The target, a pentapeptide repeat-containing protein from Streptophytina (possibly a single domain of it): MSGANFDNADLTEVVMSKAYAVGASFRGADFTNSVLDRVLFNEADLTGASFRNAVLSASTFNDANLTDTIFEDALIGYVDVQKLCRNTTLGEFTRLELGCK

The starting binder, an antibody Fv: VH: EVQLVESGGGLVQPGGSLRLSCVASGLTSSSGLYSWVRQAPGKGLEWVSAIDLSTGSTYYSDSVKGRFTISRDSSMNTLYLQMDSLRVEDTAVYFCARQIVRGYIGFPLFTSILPYWGQGTLVTVSS VL: QSVVTQPPSVSAAPGQKVTISCSGGSFGDPYNTVSWYQQLPGTAPKLLIYDNDQRLSGIPDRFSGSKSGTSATLDITGLQTGDEADYYCGTRGSDGVSVVFGGGTKLTVL

The site combines helical residues, including Y78, V81, F93, L96, E97 and L98, with loops that carry acidic E72 and D73, hydrophobic L75 and I76, and basic R52 and K101. Antibody residues are marked heavy or light, and unmarked residues belong to the target. Numbering runs sequentially along each chain rather than following an antibody scheme.

Each round makes a few swaps in the best design so far, the incumbent. All structures and outcomes here are computed predictions, not laboratory measurements.

## Round 1: Heavy 28 and light 54

What comes of swapping T to Y at heavy position 28 and Q to D at light position 54? Predicted binding stays about the same.

In CDR-H1, heavy T28 rests against F93. The larger tyrosine keeps that contact, reaches I70 and hydrogen bonds to E97. In CDR-L2, light D54 stays against K101 and adds a salt bridge to it, as does its neighbor light D53. These sensible pairings bring no net gain, and the starting design remains the incumbent.

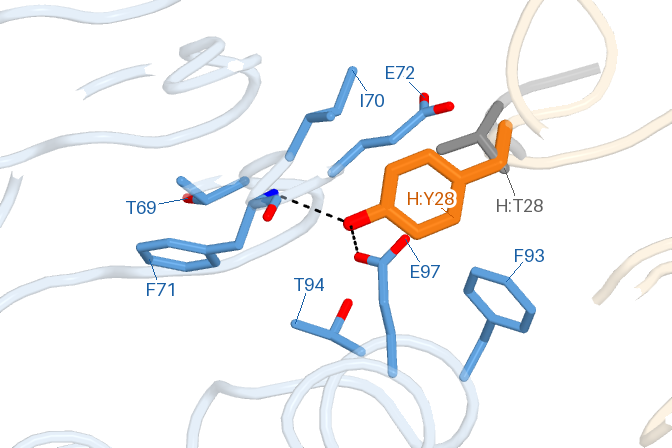
T to Y at heavy position 28 near I70, F93 and E97, with the old side chain gray, the new one orange and target residues blue. Here and below, any dashes link polar atoms that lie close in one sampled model; the discussion ignores those that don't recur across predictions.

## Round 2: Heavy 102 and light 51

How about R to W at heavy position 102, with D to A at light position 51? The pair is predicted to diminish binding and is dropped.

Heavy R102, in CDR-H3, hydrogen bonds to the backbone of L96 and lies against L98 and G99, while light D51 only grazes G99. The variant cannot be placed reliably on the target. Rigid tryptophan may be unable to reproduce arginine's backbone bonding, though the light swap could also contribute.

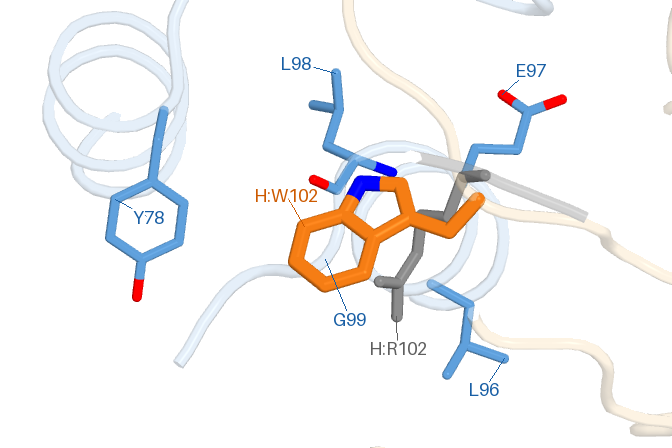
R to W at heavy position 102, overlaid on the earlier pose near L96, L98 and G99.

## Round 3: Heavy 100 and light 30

Does I to V at heavy position 100, with P to G at light position 30, make a difference? Binding is predicted to hold roughly level, so the incumbent stays.

Valine is one carbon smaller but meets the same F93, L96 and E97 from CDR-H3. Light position 30 has no lasting target contact either way. Nearby contacts reshuffle: heavy P115 gains F93, for instance, while heavy Y104 loses Y78 and heavy R98 loses its salt bridge to E72.

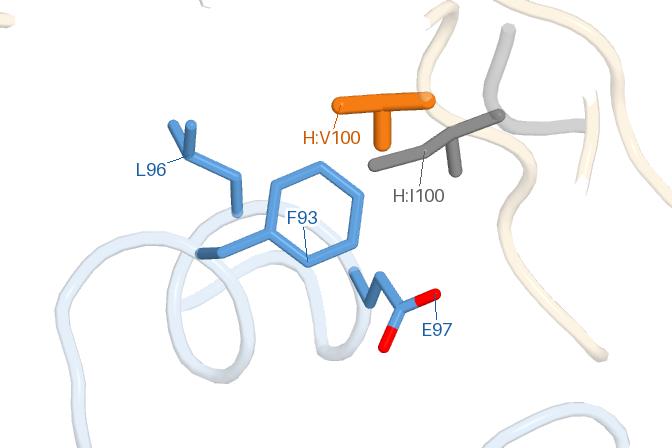
I to V at heavy position 100, beside F93, L96 and E97.

## Round 4: Heavy 32 and 100, light 56

What about G to S at heavy position 32, I to L at heavy position 100 and L to P at light position 56? Together they are predicted to diminish binding, and none is kept.

In the incumbent, heavy G32 bonds to E72 through its backbone, heavy I100 sits on F93, L96 and E97, and light L56 covers L96. No dependable pose emerges for the variant. Serine could crowd the loop, leucine branches differently and proline constrains the backbone, so any of them might be responsible.

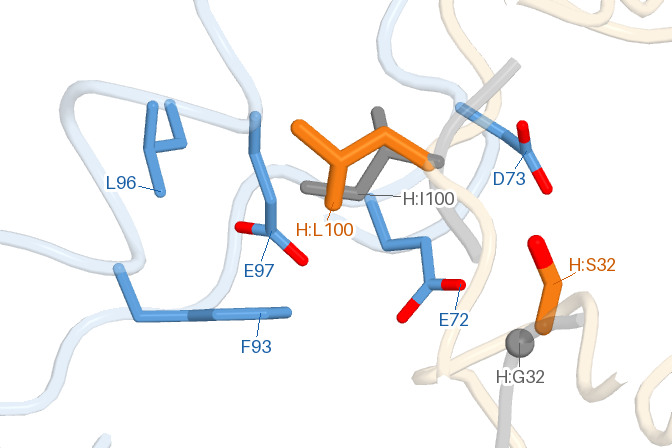
I to L at heavy position 100 and G to S at heavy position 32, overlaid on the earlier pose near E72, F93, L96 and E97.

## Round 5: Heavy 27, 104 and 115

How does the heavy chain take L to Q at position 27, Y to A at position 104 and P to T at position 115? The set is predicted to diminish binding, leaving the incumbent in place.

Heavy Y104 spreads across Y78, V81 and L98 and hydrogen bonds to the backbone of L98 and G99. Heavy P115 leans on L96, while heavy L27 only brushes D68. Removing the broad tyrosine ring is a plausible cause, but the variant's pose is uncertain and the swaps are not separated.

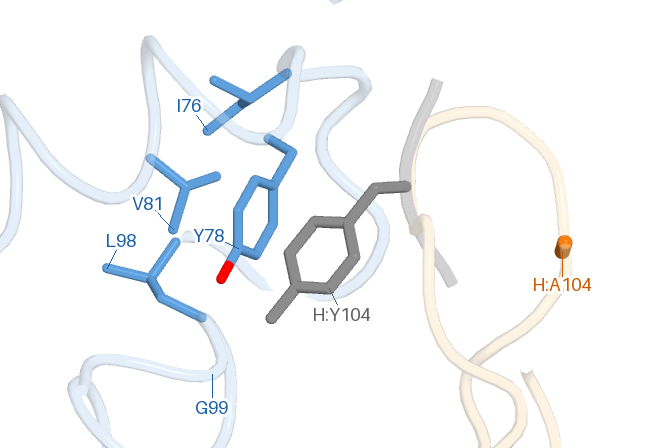
Y to A at heavy position 104, overlaid on the earlier pose near Y78, V81, L98 and G99.

## Round 6: Heavy 52 and 109

What follows from D to Y at heavy position 52 and L to M at heavy position 109? This pair is predicted to boost binding, and the variant becomes the incumbent.

Heavy D52, in CDR-H2, holds a negative charge close to D73. The neutral tyrosine only skims E72 and D73, so its benefit may be relief from repulsion. In CDR-H3, heavy M109 reaches Y78, where leucine has no stable contact. Either swap could explain the gain, which comes despite heavy T28 leaving F93 and heavy S31 and heavy R98 losing their bonds to E72.

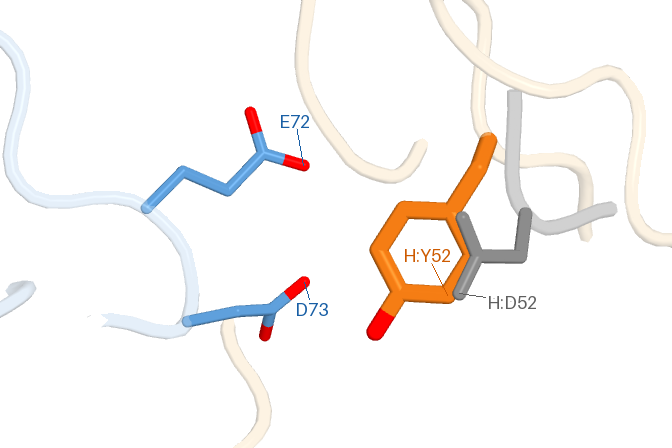
D to Y at heavy position 52, beside E72 and D73.

## Round 7: Heavy 98 and light 54

Where do R to S at heavy position 98 and Q to K at light position 54 lead? They are predicted to diminish binding and are set aside.

Heavy R98, at the base of CDR-H3, lies against F93, which the short serine hardly reaches. Light K54 still contacts K101, but now pairs two positive charges. Both changes could hurt. Although a few contacts appear elsewhere, heavy R102 loses L98 and its bond to the E97 backbone, and heavy F107 comes off Y78.

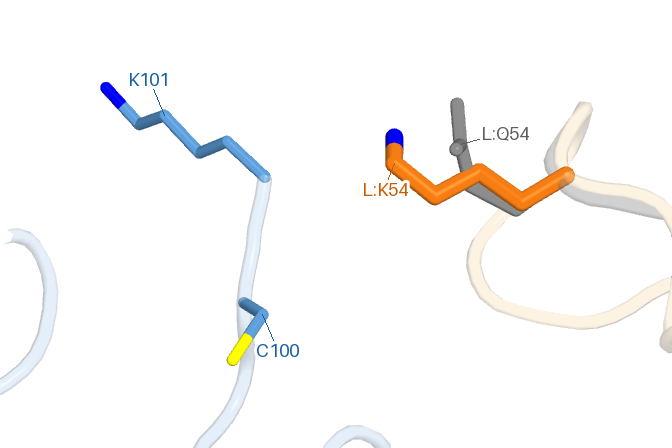
Q to K at light position 54 near C100 and K101, with the old binder overlaid on the new pose.

## Round 8: Heavy 116 and light 56

What is the effect of Y to F at heavy position 116 and L to M at light position 56? The swaps are predicted to boost binding, and both carry forward.

Heavy F116, at the end of CDR-H3, meets F93 as the tyrosine does, and light M56 takes over leucine's contact with L96. Heavy M109 loosens from Y78. Shedding a hydroxyl or adding flexibility may suit this hydrophobic surface, but the contacts themselves do not explain the gain.

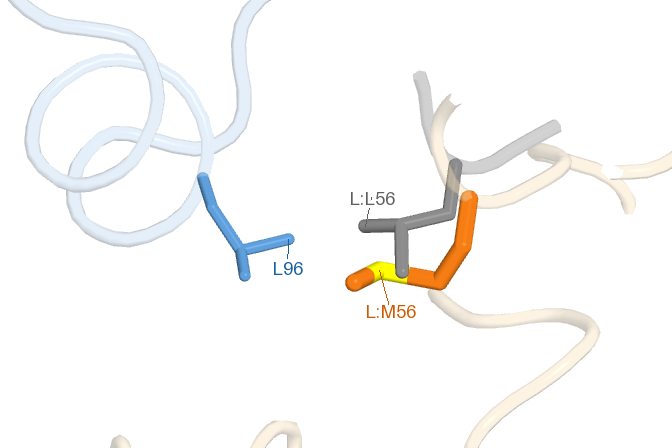
L to M at light position 56, beside L96.

## Round 9: Heavy 54, 100 and 109

What if the heavy chain takes S to D at position 54, I to K at position 100 and M to V at position 109? This is predicted to diminish binding sharply, and the incumbent stands.

Before the swaps, heavy S54 hydrogen bonds to R52, heavy I100 nestles against F93, L96 and E97, and heavy M109 just grazes Y78. The variant has no reliable pose. Burying lysine's charge beside F93 and L96 could be costly even with E97 nearby, and aspartate adds negative charge to a loop facing E72 and D73.

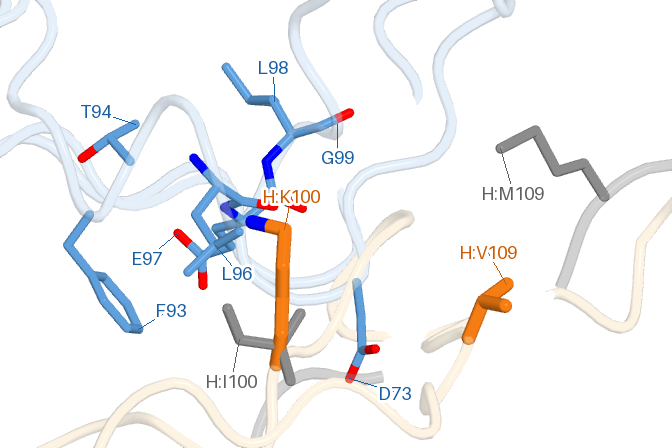
I to K at heavy position 100 and M to V at heavy position 109, overlaid on the earlier pose with F93, L96 and E97.

## Round 10: Heavy 102 and light 57

How do R to Y at heavy position 102 and S to H at light position 57 fare? They are predicted to diminish binding greatly, and neither is kept.

Heavy R102 bonds to the backbone of both L96 and E97 while lying along L98 and G99. Light S57 scarcely meets E92. The variant's placement is unresolved, but as in round 2, an aromatic ring seems a poor substitute for arginine's long reach and multiple hydrogen bond donors.

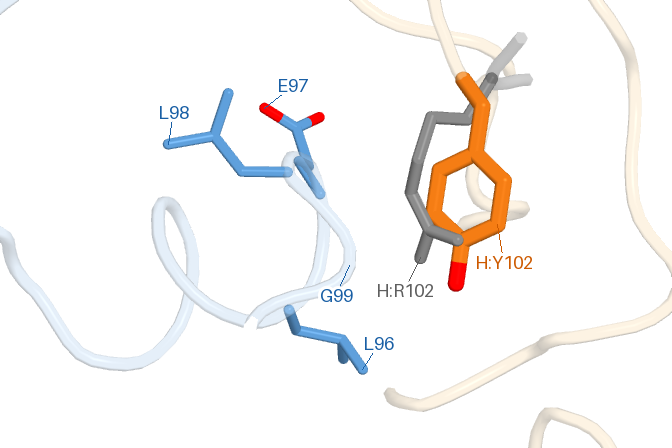
R to Y at heavy position 102, with L96, E97, L98 and G99.

## Round 11: Heavy 32 and 115, light 50

What happens with G to I at heavy position 32, P to L at heavy position 115 and Y to F at light position 50? The trio is predicted to diminish binding steeply and is discarded.

Heavy G32 sits at the edge of E72, while heavy P115 and the framework residue light Y50 both press on L96. With no trustworthy pose for the variant, the cause stays open. Replacing glycine and proline with bulkier residues may reshape the loops, and the lost tyrosine hydroxyl may matter too.

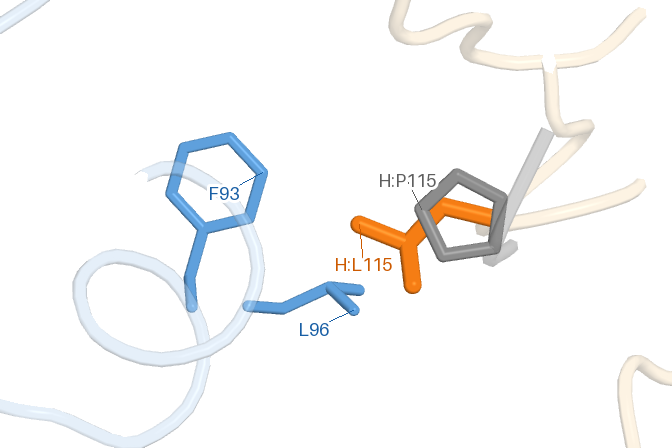
P to L at heavy position 115, with F93 and L96.

## Round 12: Heavy 100, 101 and 103

Within heavy CDR-H3, what do I to V at position 100, V to I at position 101 and G to K at position 103 do? They are predicted to boost binding, and all three join the incumbent.

Heavy V100 keeps F93 and E97 but gives up L96. Heavy I101, like the valine before it, only brushes D73, and heavy position 103 still has no persistent target contact. Elsewhere, heavy R98 gains a salt bridge to E97.

The same valine swap brings no gain in round 3, albeit in different company. The benefit here may be indirect, through loop shape or added positive charge near an acidic surface.

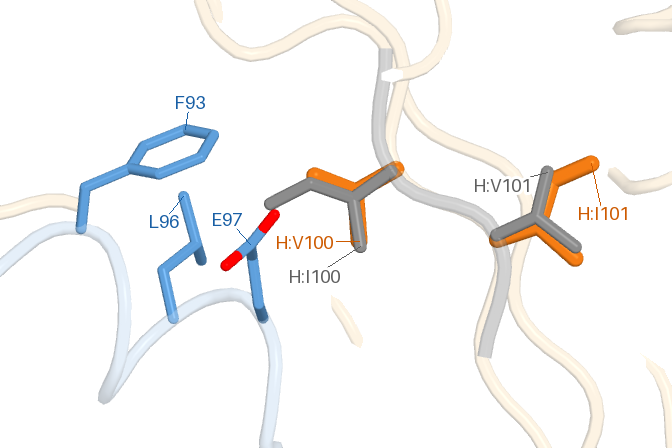
I to V at heavy position 100 and V to I at heavy position 101, with F93, L96 and E97.

## Round 13: Heavy 52 and 105

What results from Y to D at heavy position 52 and I to L at heavy position 105? The combination is predicted to diminish binding by a wide margin, so the incumbent holds.

By now heavy Y52 lies against E72 and D73 and hydrogen bonds to D73, whereas the restored aspartate holds no steady contact. Heavy I105 fits against L75 and I76, with a backbone-to-backbone bond to I76, but leucine merely grazes L75. The pose shifts, heavy V100 trades F93 for L96, and heavy R102 loses L98 and its bond to E97. Renewed repulsion and altered branching may both contribute.

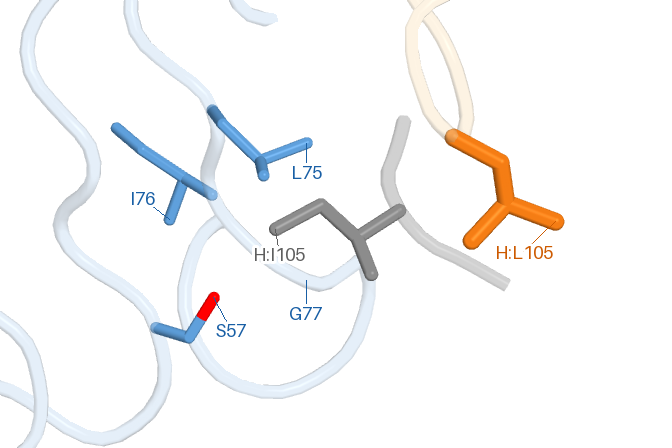
I to L at heavy position 105, beside L75, I76 and G77.

## Round 14: Heavy 54 and 101

How does the design respond to S to N at heavy position 54 and I to Y at heavy position 101? These swaps are predicted to diminish binding severely and are left behind.

The small hydroxyl side chain of heavy S54 sits at a spot where the residue hydrogen bonds to R52 and E72. Asparagine loses both bonds and only skims D30, T32 and R52. Heavy position 101 stays marginal to D73, and heavy R98 regains a salt bridge to E72. The lost bonds are a likely cause, though a bulky tyrosine could also disturb CDR-H3.

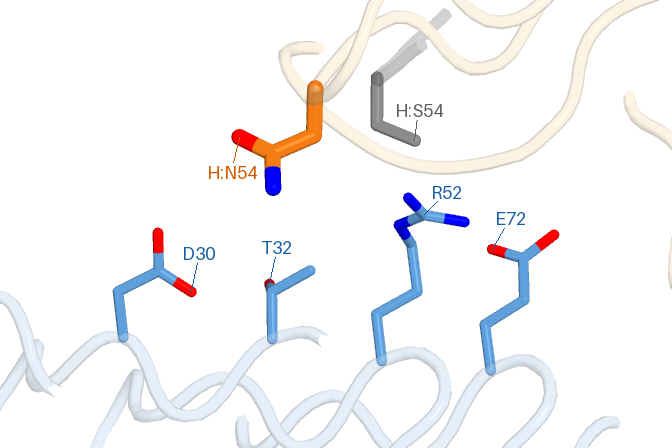
S to N at heavy position 54, near the target's D30, T32, R52 and E72.

## Round 15: Heavy 102 and 105

What do R to W at heavy position 102 and I to N at heavy position 105 bring? They are predicted to diminish binding strongly, and the incumbent is unchanged.

The variant finds no convincing pose. Tryptophan replaces the arginine that bonds to the L96 and E97 backbone, and polar asparagine replaces the isoleucine resting on hydrophobic L75 and I76. Either could be damaging, in line with earlier swaps at these positions.

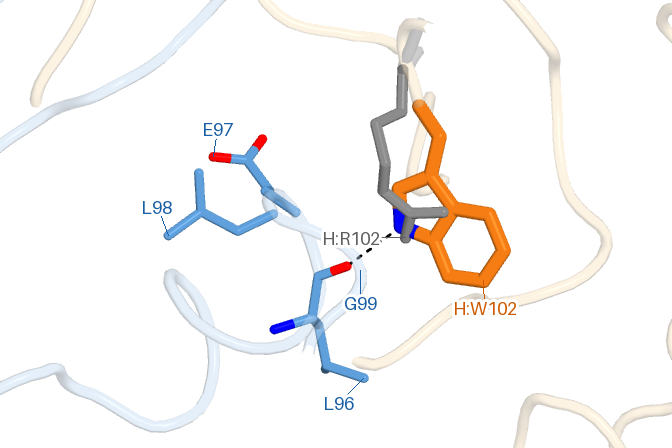
R to W at heavy position 102, with L96, E97, L98 and G99.

## What this target wants

The best design overall is the one from round 12: VH: EVQLVESGGGLVQPGGSLRLSCVASGLTSSSGLYSWVRQAPGKGLEWVSAIYLSTGSTYYSDSVKGRFTISRDSSMNTLYLQMDSLRVEDTAVYFCARQVIRKYIGFPMFTSILPFWGQGTLVTVSS VL: QSVVTQPPSVSAAPGQKVTISCSGGSFGDPYNTVSWYQQLPGTAPKLLIYDNDQRMSGIPDRFSGSKSGTSATLDITGLQTGDEADYYCGTRGSDGVSVVFGGGTKLTVL

It is predicted to bind far better than the start. Its heavy chain carries D to Y at position 52, I to V at 100, V to I at 101, G to K at 103, L to M at 109 and Y to F at 116. Its light chain carries L to M at position 56.

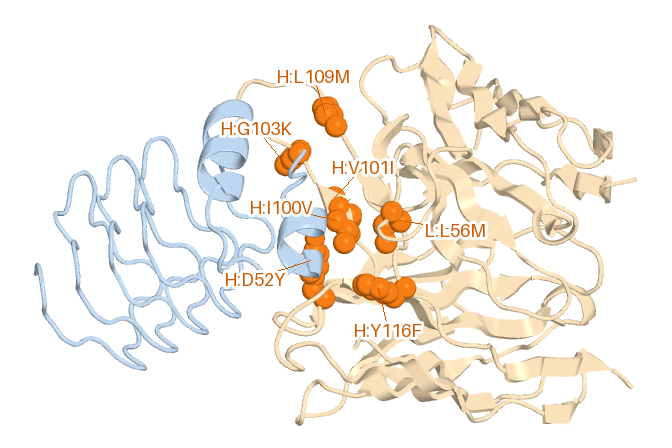
The final complex, with the target pale blue, the binder pale orange and side chains that differ from the start as orange spheres.

Because every round combines swaps, preferences at single positions are inferences. The predictions favor hydrophobic cover over F93 and L96: valine or isoleucine at heavy 100, proline at heavy 115, phenylalanine at heavy 116, tyrosine at light 50 and methionine at light 56. Along CDR-H3, they favor arginine at heavy 98 for F93 and E97, arginine at heavy 102 for the L96 and E97 backbone, aromatic rings at heavy 104 and 107 for Y78, and isoleucine at heavy 105 for L75 and I76. Around R52, E72 and D73, they favor neutral hydrogen bonding from tyrosine at heavy 52 and serine at heavy 54, with glycine kept at heavy 32.

The predictions argue against acidic residues at heavy 52 or 54, a charge at heavy 100, aromatic rings at heavy 102, shortened side chains at heavy 98 or 104, and a polar or differently branched residue at heavy 105.